The target is a histidine kinase from Spirosoma, possibly a single domain of it.

Target sequence: MKSFHDQVRIKENFKRAKVLVIEDNDDHWLFIKRAMQQCLSEITPIRAVCPQEALTFLHEWQHQEWEIPKVIIQDLYLPNRTAGWQLLRQIKQMPIPFCQVPVIMLSSSNDSNDIMEAYAFGASSYLVKPITFDGWLTYFLELRTYWWETVSLPPLHYVL

Starting minibinder sequence: MKKELYERLVEAFGKLSEEYRELIEEVFRELEEAEREGKAIEFAYEQSLRVIELLKKGEKFKAAIIYNIIRALFPLMYIDLLQMLREYRKQ

The two are predicted to dock like this:
């Protein structure tokens, strides 16, 4: 017979998290979706193909607290950098709790200025788009392990 | 969580040298200031870059102190730091 703590953990594992993915490129979306299905099988990825669709979803969810995404994964080019930065700023200007939803920026750019600007606009993470499917798997496994599942202080590392 | 991490770092690194204790105190003080300004994530990114610079200088214990702070307090930034470390190790 499972303990009370096991029963609580089983109930928590049945809660479905939602992740909003804002990506206008169908091929990139396919890689993201497949990698998430392998690494984060308990979540429901929801795609928005443009900033307007993303804002429409977020506005509709604003009145249904259980529909709030656990994280937003946003492409920088939607279809251009200006639109991407504007969307990020709009998300971070939404009322609580939506402005507090972590945003992971996606970009092919590894330019330090773009990375710093993303954090200045309120992004929580910046992912340089992997070239291979294995790169996407590595990212989502790390996201699962270090952000989703960690609840206590990890052991210290003495040497990197 | 921050207090427990601080105490673990002082026990693990601060007893080895006063400079490590001073670094721990500096980073936590600066983090609190960054939090008051709403810039904690930008601070975490700057500290992540600092990890790489310290490794380049051979300052392995200082790098480890900051690495542990990012890993514990900024789990999304930690994923970014892992990418930075992979790139550094290619060189």
């Amino acid at each position: 017979m499972k303990s009370f703590h096991d029963q609580v953990r089983i109930k928590e594992n049945f809660k479905r998290a939602k992740v909003l993915v804002i990506e206008d490129n169908d091929d990139h979306w396919l890689f993201i979706k497949r990698a998430m299905q392998q690494c984060l099988s308990e979540i429901t990825p929801i795609r928005a193909v443009c900033p307007q669709e993303a804002l429409t979803f977020l506005h509709e969810w604003q009145h249904q607290e259980w529909e709030i995404p656990k994280v937003i994964i946003q492409d920088l080019y939607l279809p251009n950098r200006t639109a991407g930065w504007q969307l990020l700023r709009q998300i971070k200007q939404m009322p609580i709790p939506f402005c507090q939803v972590p945003v992971i920026m996606l970009s092919s750019s590894n330019d330090s200025n773009d990375i710093m600007e993303a954090y200045a606009f309120g992004a929580s993470s910046y992912l340089v788009k992997p070239i291979t499917f294995d790169g996407w798997l590595t990212y989502f496994l790390e996201l699962r392990t270090y952000w989703w599942e960690t609840v206590s202080l990890p052991p210290l590392h003495y040497v990197l | 969580m921050k207090k427990e991490l601080y105490e673990r770092l002082v026990e693990a690194f601060g007893k080895l040298s006063e400079e490590y204790r001073e670094l721990i105190e500096e980073v936590f003080r600066e983090l609190e200031e960054a939090e008051r300004e709403g810039k904690a994530i930008e601070f975490a990114y700057e500290q992540s870059l600092r990890v790489i610079e310290l490794l380049k200088k051979g300052e392995k214990f200082k790098a480890a102190i900051i690495y542990n702070i990012i890993r514990a307090l900024f789990p999304l930034m930690y994923i970014d730091l892992l990418q930075m470390l992979r790139e550094y190790r290619k060189q």

All structures and binding changes described here are computed predictions, not measurements.

Binder residue E42, in helix 3, rests against the target's Y119 and A120. Is the effect of E42->L on predicted affinity positive, negative, or null?

Result: Positive. L42 lies against the target's M116 and Y119. This face of the target helix is largely nonpolar, so it probably suits leucine better than a charged glutamate. The mutation is carried forward in the best design so far.

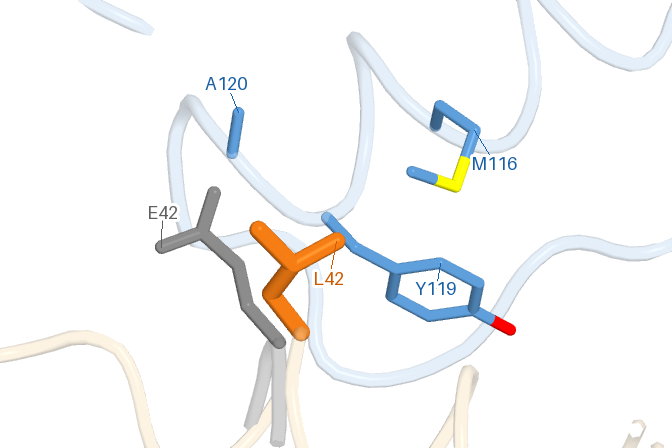
E42->L is shown with the old side chain in gray, the new one in orange, and target residues M116, Y119 and A120 in blue. The close-ups each come from a single predicted structure, whose polar contacts are dashed; the description keeps to bonds found in a majority of the models.

In binder helix 4, N68 touches the target's L156 and H157 and hydrogen bonds to the H157 backbone. How does predicted affinity change with N68->W?

Result: Predicted affinity holds steady. W68 keeps the backbone bond and meets the target's P154, L156 and V159. Among other shifts, binder residues A12 and F13 lose touch with the target's Y158, so gains and losses may cancel. N68 stays.

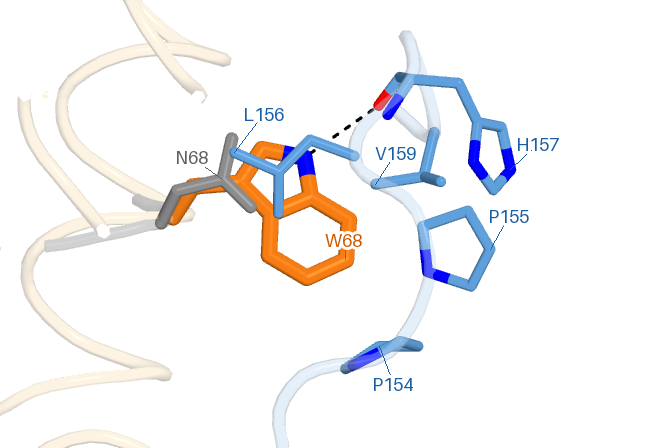
N68->W is shown with target residues P154, P155, L156, H157 and V159.

Serine would put a shorter polar group where the binder's N68 meets the target's L156 and H157. Good or bad for predicted binding: N68->S?

Result: Neither good nor bad. S68 only grazes those two residues. Since both a larger and a smaller side chain are tolerated, the particular contacts of asparagine seem to matter little. The mutation is set aside.

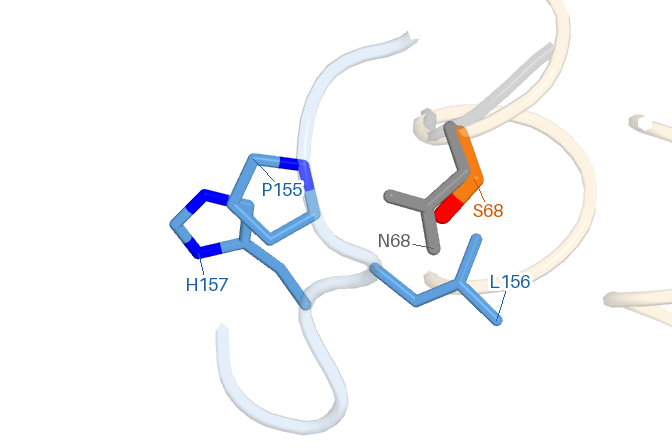
N68->S is shown with target residues P155, L156 and H157.

L5, in binder helix 1, leans on L153 in a loop of the target. Is the predicted effect of L5->I on affinity positive, negative, or null?

Result: Null. I5 also touches the target's L153, and two nonpolar side chains of equal size probably serve this contact about equally well. The design keeps L5.

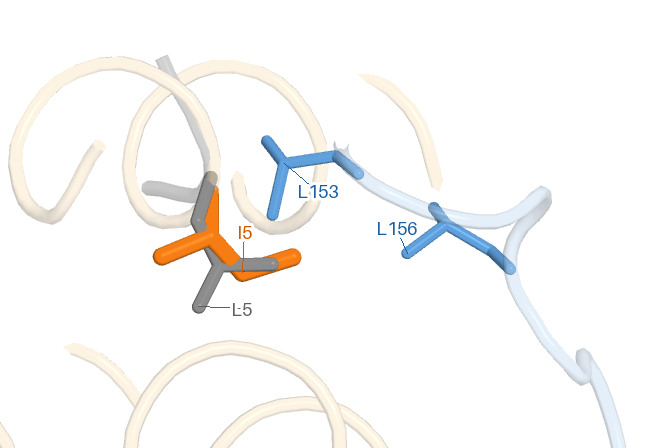
L5->I is shown beside target residues L153 and L156.

The binder's I41, in helix 3, sits against the target's Y119 and S124. What happens to predicted affinity with I41->N?

Result: Predicted affinity rises. N41 hydrogen bonds to the target's S124 and to the backbone of G122 and A123, while resting on A123. Next door, the binder's L42 gains contact with the target's A120. The likely reason for the rise is that this target loop offers polar groups that an amide can pair with and isoleucine cannot. I41->N joins E42->L in the best design so far.

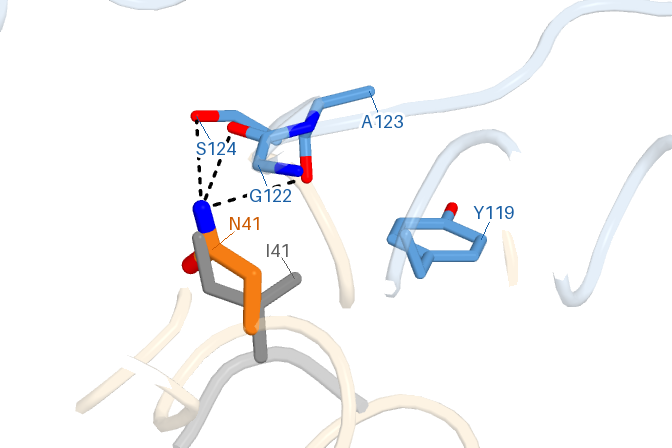
I41->N is shown with target residues Y119, G122, A123 and S124.

Y45, in binder helix 3, covers the target's I115, M116 and Y119, while R86, in binder helix 5, forms a salt bridge with the target's E142. Good or bad for predicted binding: Y45->F together with R86->K?

Result: Neither good nor bad. F45 covers the same patch, K86 finds no lasting partner, and the binder's R71 trades its hydrogen bond to the target's H157 for bonds to T150 and the Y146 backbone. The hydroxyl and the salt bridge may both be dispensable, though opposing effects could be hidden in the pair. Neither mutation is kept.

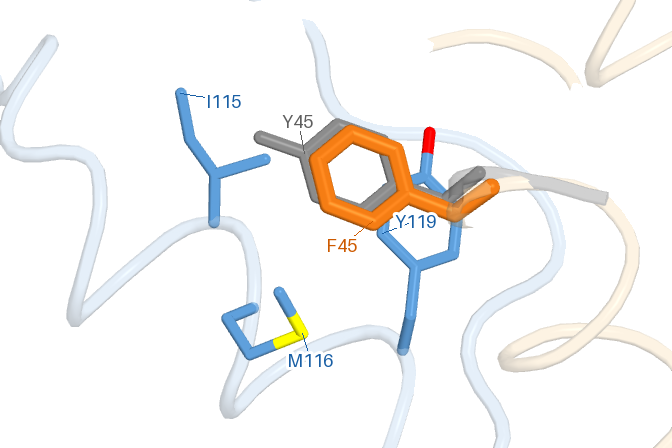
Y45->F is shown with target residues I115, M116 and Y119.

Y67, in binder helix 4, touches the target's H157 and L160. D80, in binder helix 5, hydrogen bonds to the target's Y119, S125 and the backbone of Y126. Is the combined effect of Y67->S and D80->H on predicted affinity positive, negative, or null?

Result: Positive, by a large margin. S67 stays against the target's H157 and L160 and adds a hydrogen bond to H157, which also gains contacts with the binder's N68 and R71. H80 gives up the target's S125 and Y126, but now lies against Y119 as well as hydrogen bonding to it. Serine may leave H157 room to settle, or histidine may suit Y119 better than aspartate does; this variant alone cannot separate the two. Both mutations are carried forward.

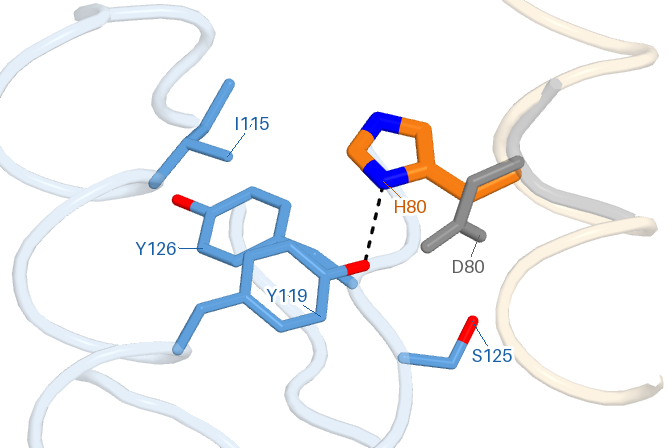
D80->H is shown with target residues I115, Y119, S125 and Y126.

The small A12 of binder helix 1 touches the target's Y158. How does predicted affinity respond to A12->F?

Result: Predicted affinity holds steady. F12 still meets Y158, and the binder's R8 picks up a contact with the target's L156. The larger ring finds no new partner of its own, which may be why it adds little. A12 remains.

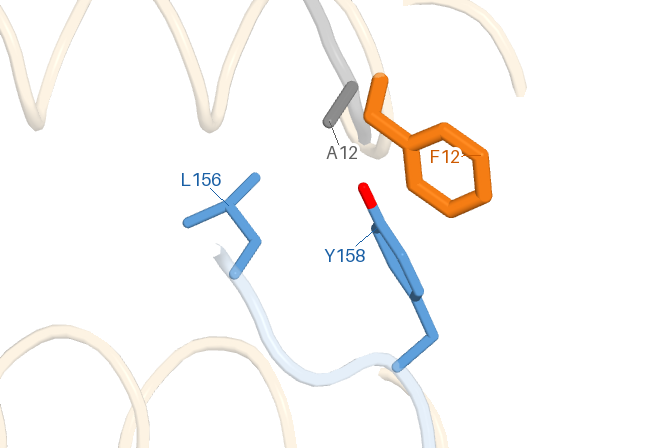
A12->F is shown beside target residues L156 and Y158.

The binder's S67, in helix 4, hydrogen bonds to the target's H157 and touches both it and L160. Good or bad for predicted binding: S67->Y, which restores the starting residue while leaving H80 in place?

Result: Neither good nor bad. Y67 touches the same two target residues, but the hydrogen bonds from binder positions 67 and 68 to the H157 side chain disappear. This variant isolates D80->H, and the large gain survives, so histidine appears to be its main source. Perhaps a ring against the target's Y119 is more favorable than a partly buried negative charge. The best design so far retains S67.

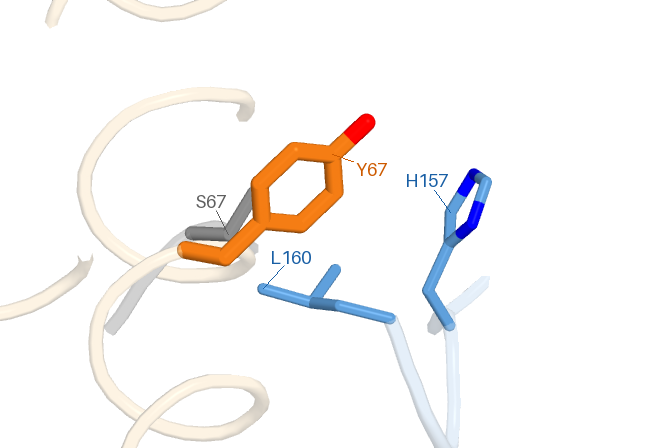
S67->Y is shown with target residues H157 and L160.

E4, in binder helix 1, lies alongside the target's L153. Is the effect of E4->W on predicted affinity positive, negative, or null?

Result: Null. W4 touches L153 and nothing more of the target. Tryptophan offers far more nonpolar surface than glutamate, but much of it probably goes unused here. E4 stays.

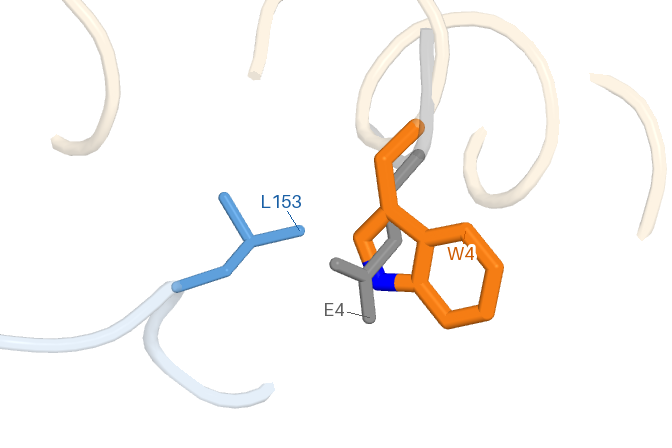
E4->W is shown beside target residue L153.

Lysine would reverse the charge of the binder's E4, next to the target's L153. What change in predicted affinity follows from E4->K?

Result: Predicted affinity stays about level. K4 keeps the contact with L153. That partner is uncharged, which likely explains why the sign of the charge makes little difference. The mutation is not kept.

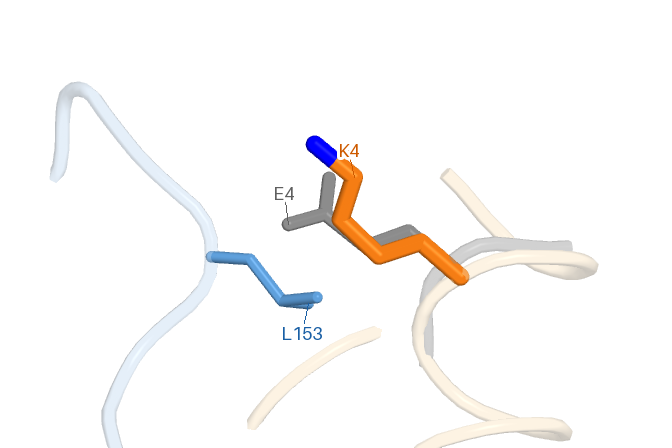
E4->K is shown beside target residue L153.

In binder helix 5, L82 rests against the target's E142 and Y146. Good or bad for predicted binding: L82->E?

Result: Neither good nor bad. E82 keeps Y146 but loses contact with E142, as might be expected of like charges. The binder's I79 now also reaches the target's Y146, which may make up for the loss. The design keeps L82.

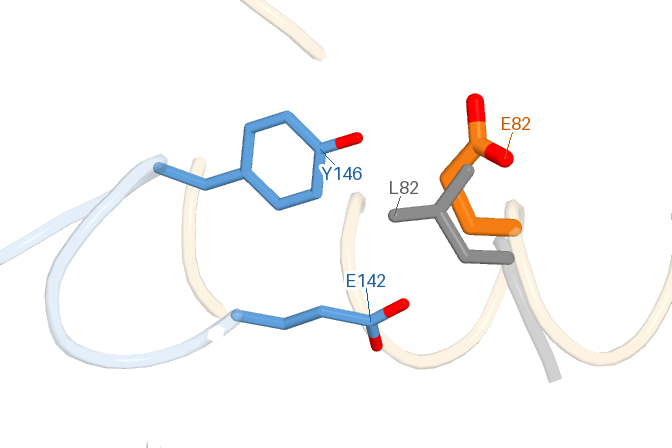
L82->E is shown with target residues E142 and Y146.

F13, in binder helix 1, sits against the target's Y158. Is the predicted effect of F13->Y on affinity positive, negative, or null?

Result: Null. Y13 keeps that contact and hydrogen bonds to the backbone of the target's H157 and Y158. Nearby, the binder gains contacts with the target's V159 and loses some with H157 and Y158. New hydrogen bonds must repay the cost of displacing water, and together with these shifts they may only break even. F13 stays.

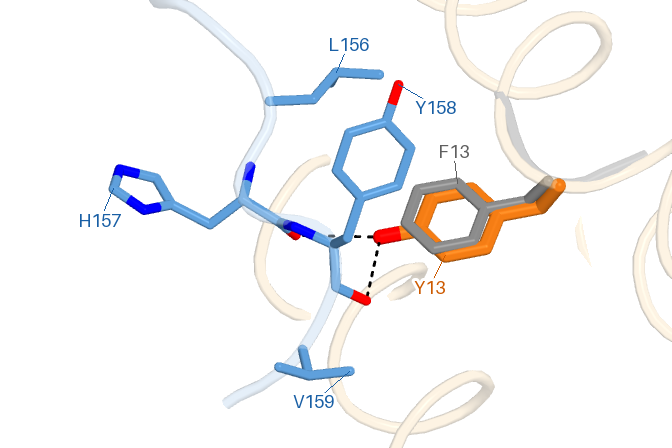
F13->Y is shown with target residues L156, H157, Y158 and V159.

Aspartate would shorten the binder's E4, which touches the target's L153 from helix 1, while keeping its charge. How does predicted affinity change with E4->D?

Result: Predicted affinity holds steady. D4 still reaches L153. Glutamate, tryptophan, lysine and aspartate all fare alike, suggesting that this contact asks little of the side chain. E4 is retained.

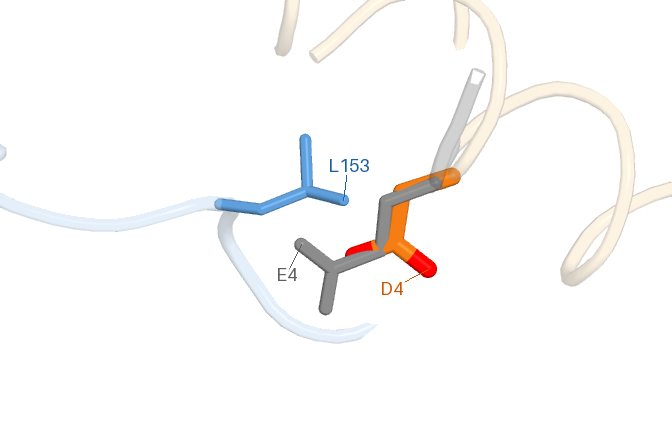
E4->D is shown beside target residue L153.

In binder helix 4, S67 touches the target's H157 and L160 and hydrogen bonds to H157. Good or bad for predicted binding: S67->G, which removes the side chain?

Result: Neither good nor bad. G67 only brushes L160. The binder's L55 also loses contact with L160, and its N68 loses the bond to the H157 side chain. The contacts do not explain why these losses go unpenalized, but with tyrosine, serine and glycine all comparable, position 67 seems to contribute little. S67 stays.

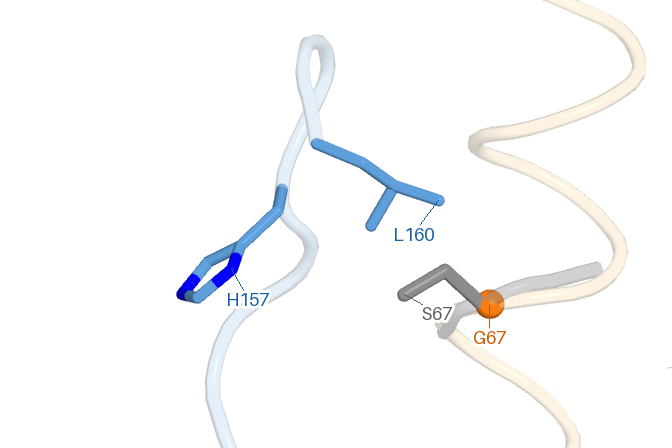
S67->G is shown with target residues H157 and L160.

The best design overall carries I41->N, E42->L, Y67->S and D80->H. It is predicted to bind far better than the starting design, and its interface is modelled with confidence.

Final sequence: MKKELYERLVEAFGKLSEEYRELIEEVFRELEEAEREGKANLFAYEQSLRVIELLKKGEKFKAAIISNIIRALFPLMYIHLLQMLREYRKQ

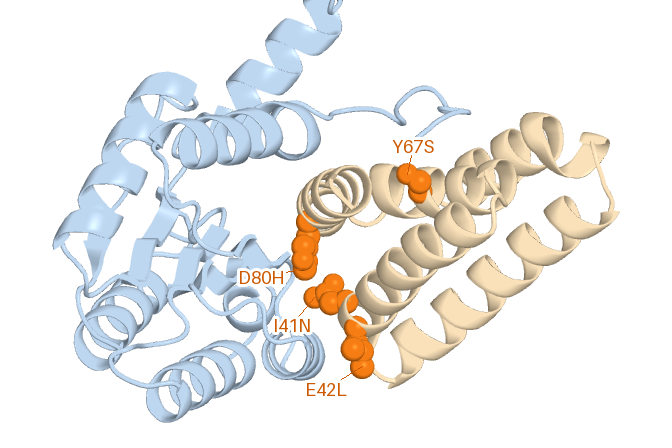
The whole final complex is shown with the target in pale blue, the binder in pale orange, and the side chains that differ from the start as orange spheres.

The predictions favor a binder that matches the surface around the target's Y119, where the mutations tied to gains all lie. At binder position 80 they prefer histidine to aspartate, with a ring that both touches and hydrogen bonds to Y119. At position 42 they prefer nonpolar leucine to glutamate against the target's M116, Y119 and A120. At position 41 they prefer asparagine to isoleucine, offering an amide to the backbone of the target's G122 and A123. An aromatic ring at binder position 45 covers the target's I115, M116 and Y119, although nothing nonaromatic is tested there.

Binder helix 5 supplies further nonpolar contacts in the model: P75 and L76 meet the target's W147, M77 meets Y119, Y78 meets Y146, and I79 meets Y139 and L143. These positions are never varied, so their importance is inferred from the structure alone.

Along the target's loop from L153 to L160, the predictions tolerate every side chain tried at binder positions 4, 5, 12, 13, 67 and 68, and neither added bulk nor added hydrogen bonds bring a clear gain. What they suggest avoiding is an acidic residue at binder position 42 or 80, and a purely nonpolar one at position 41, where the target's backbone offers hydrogen bonds.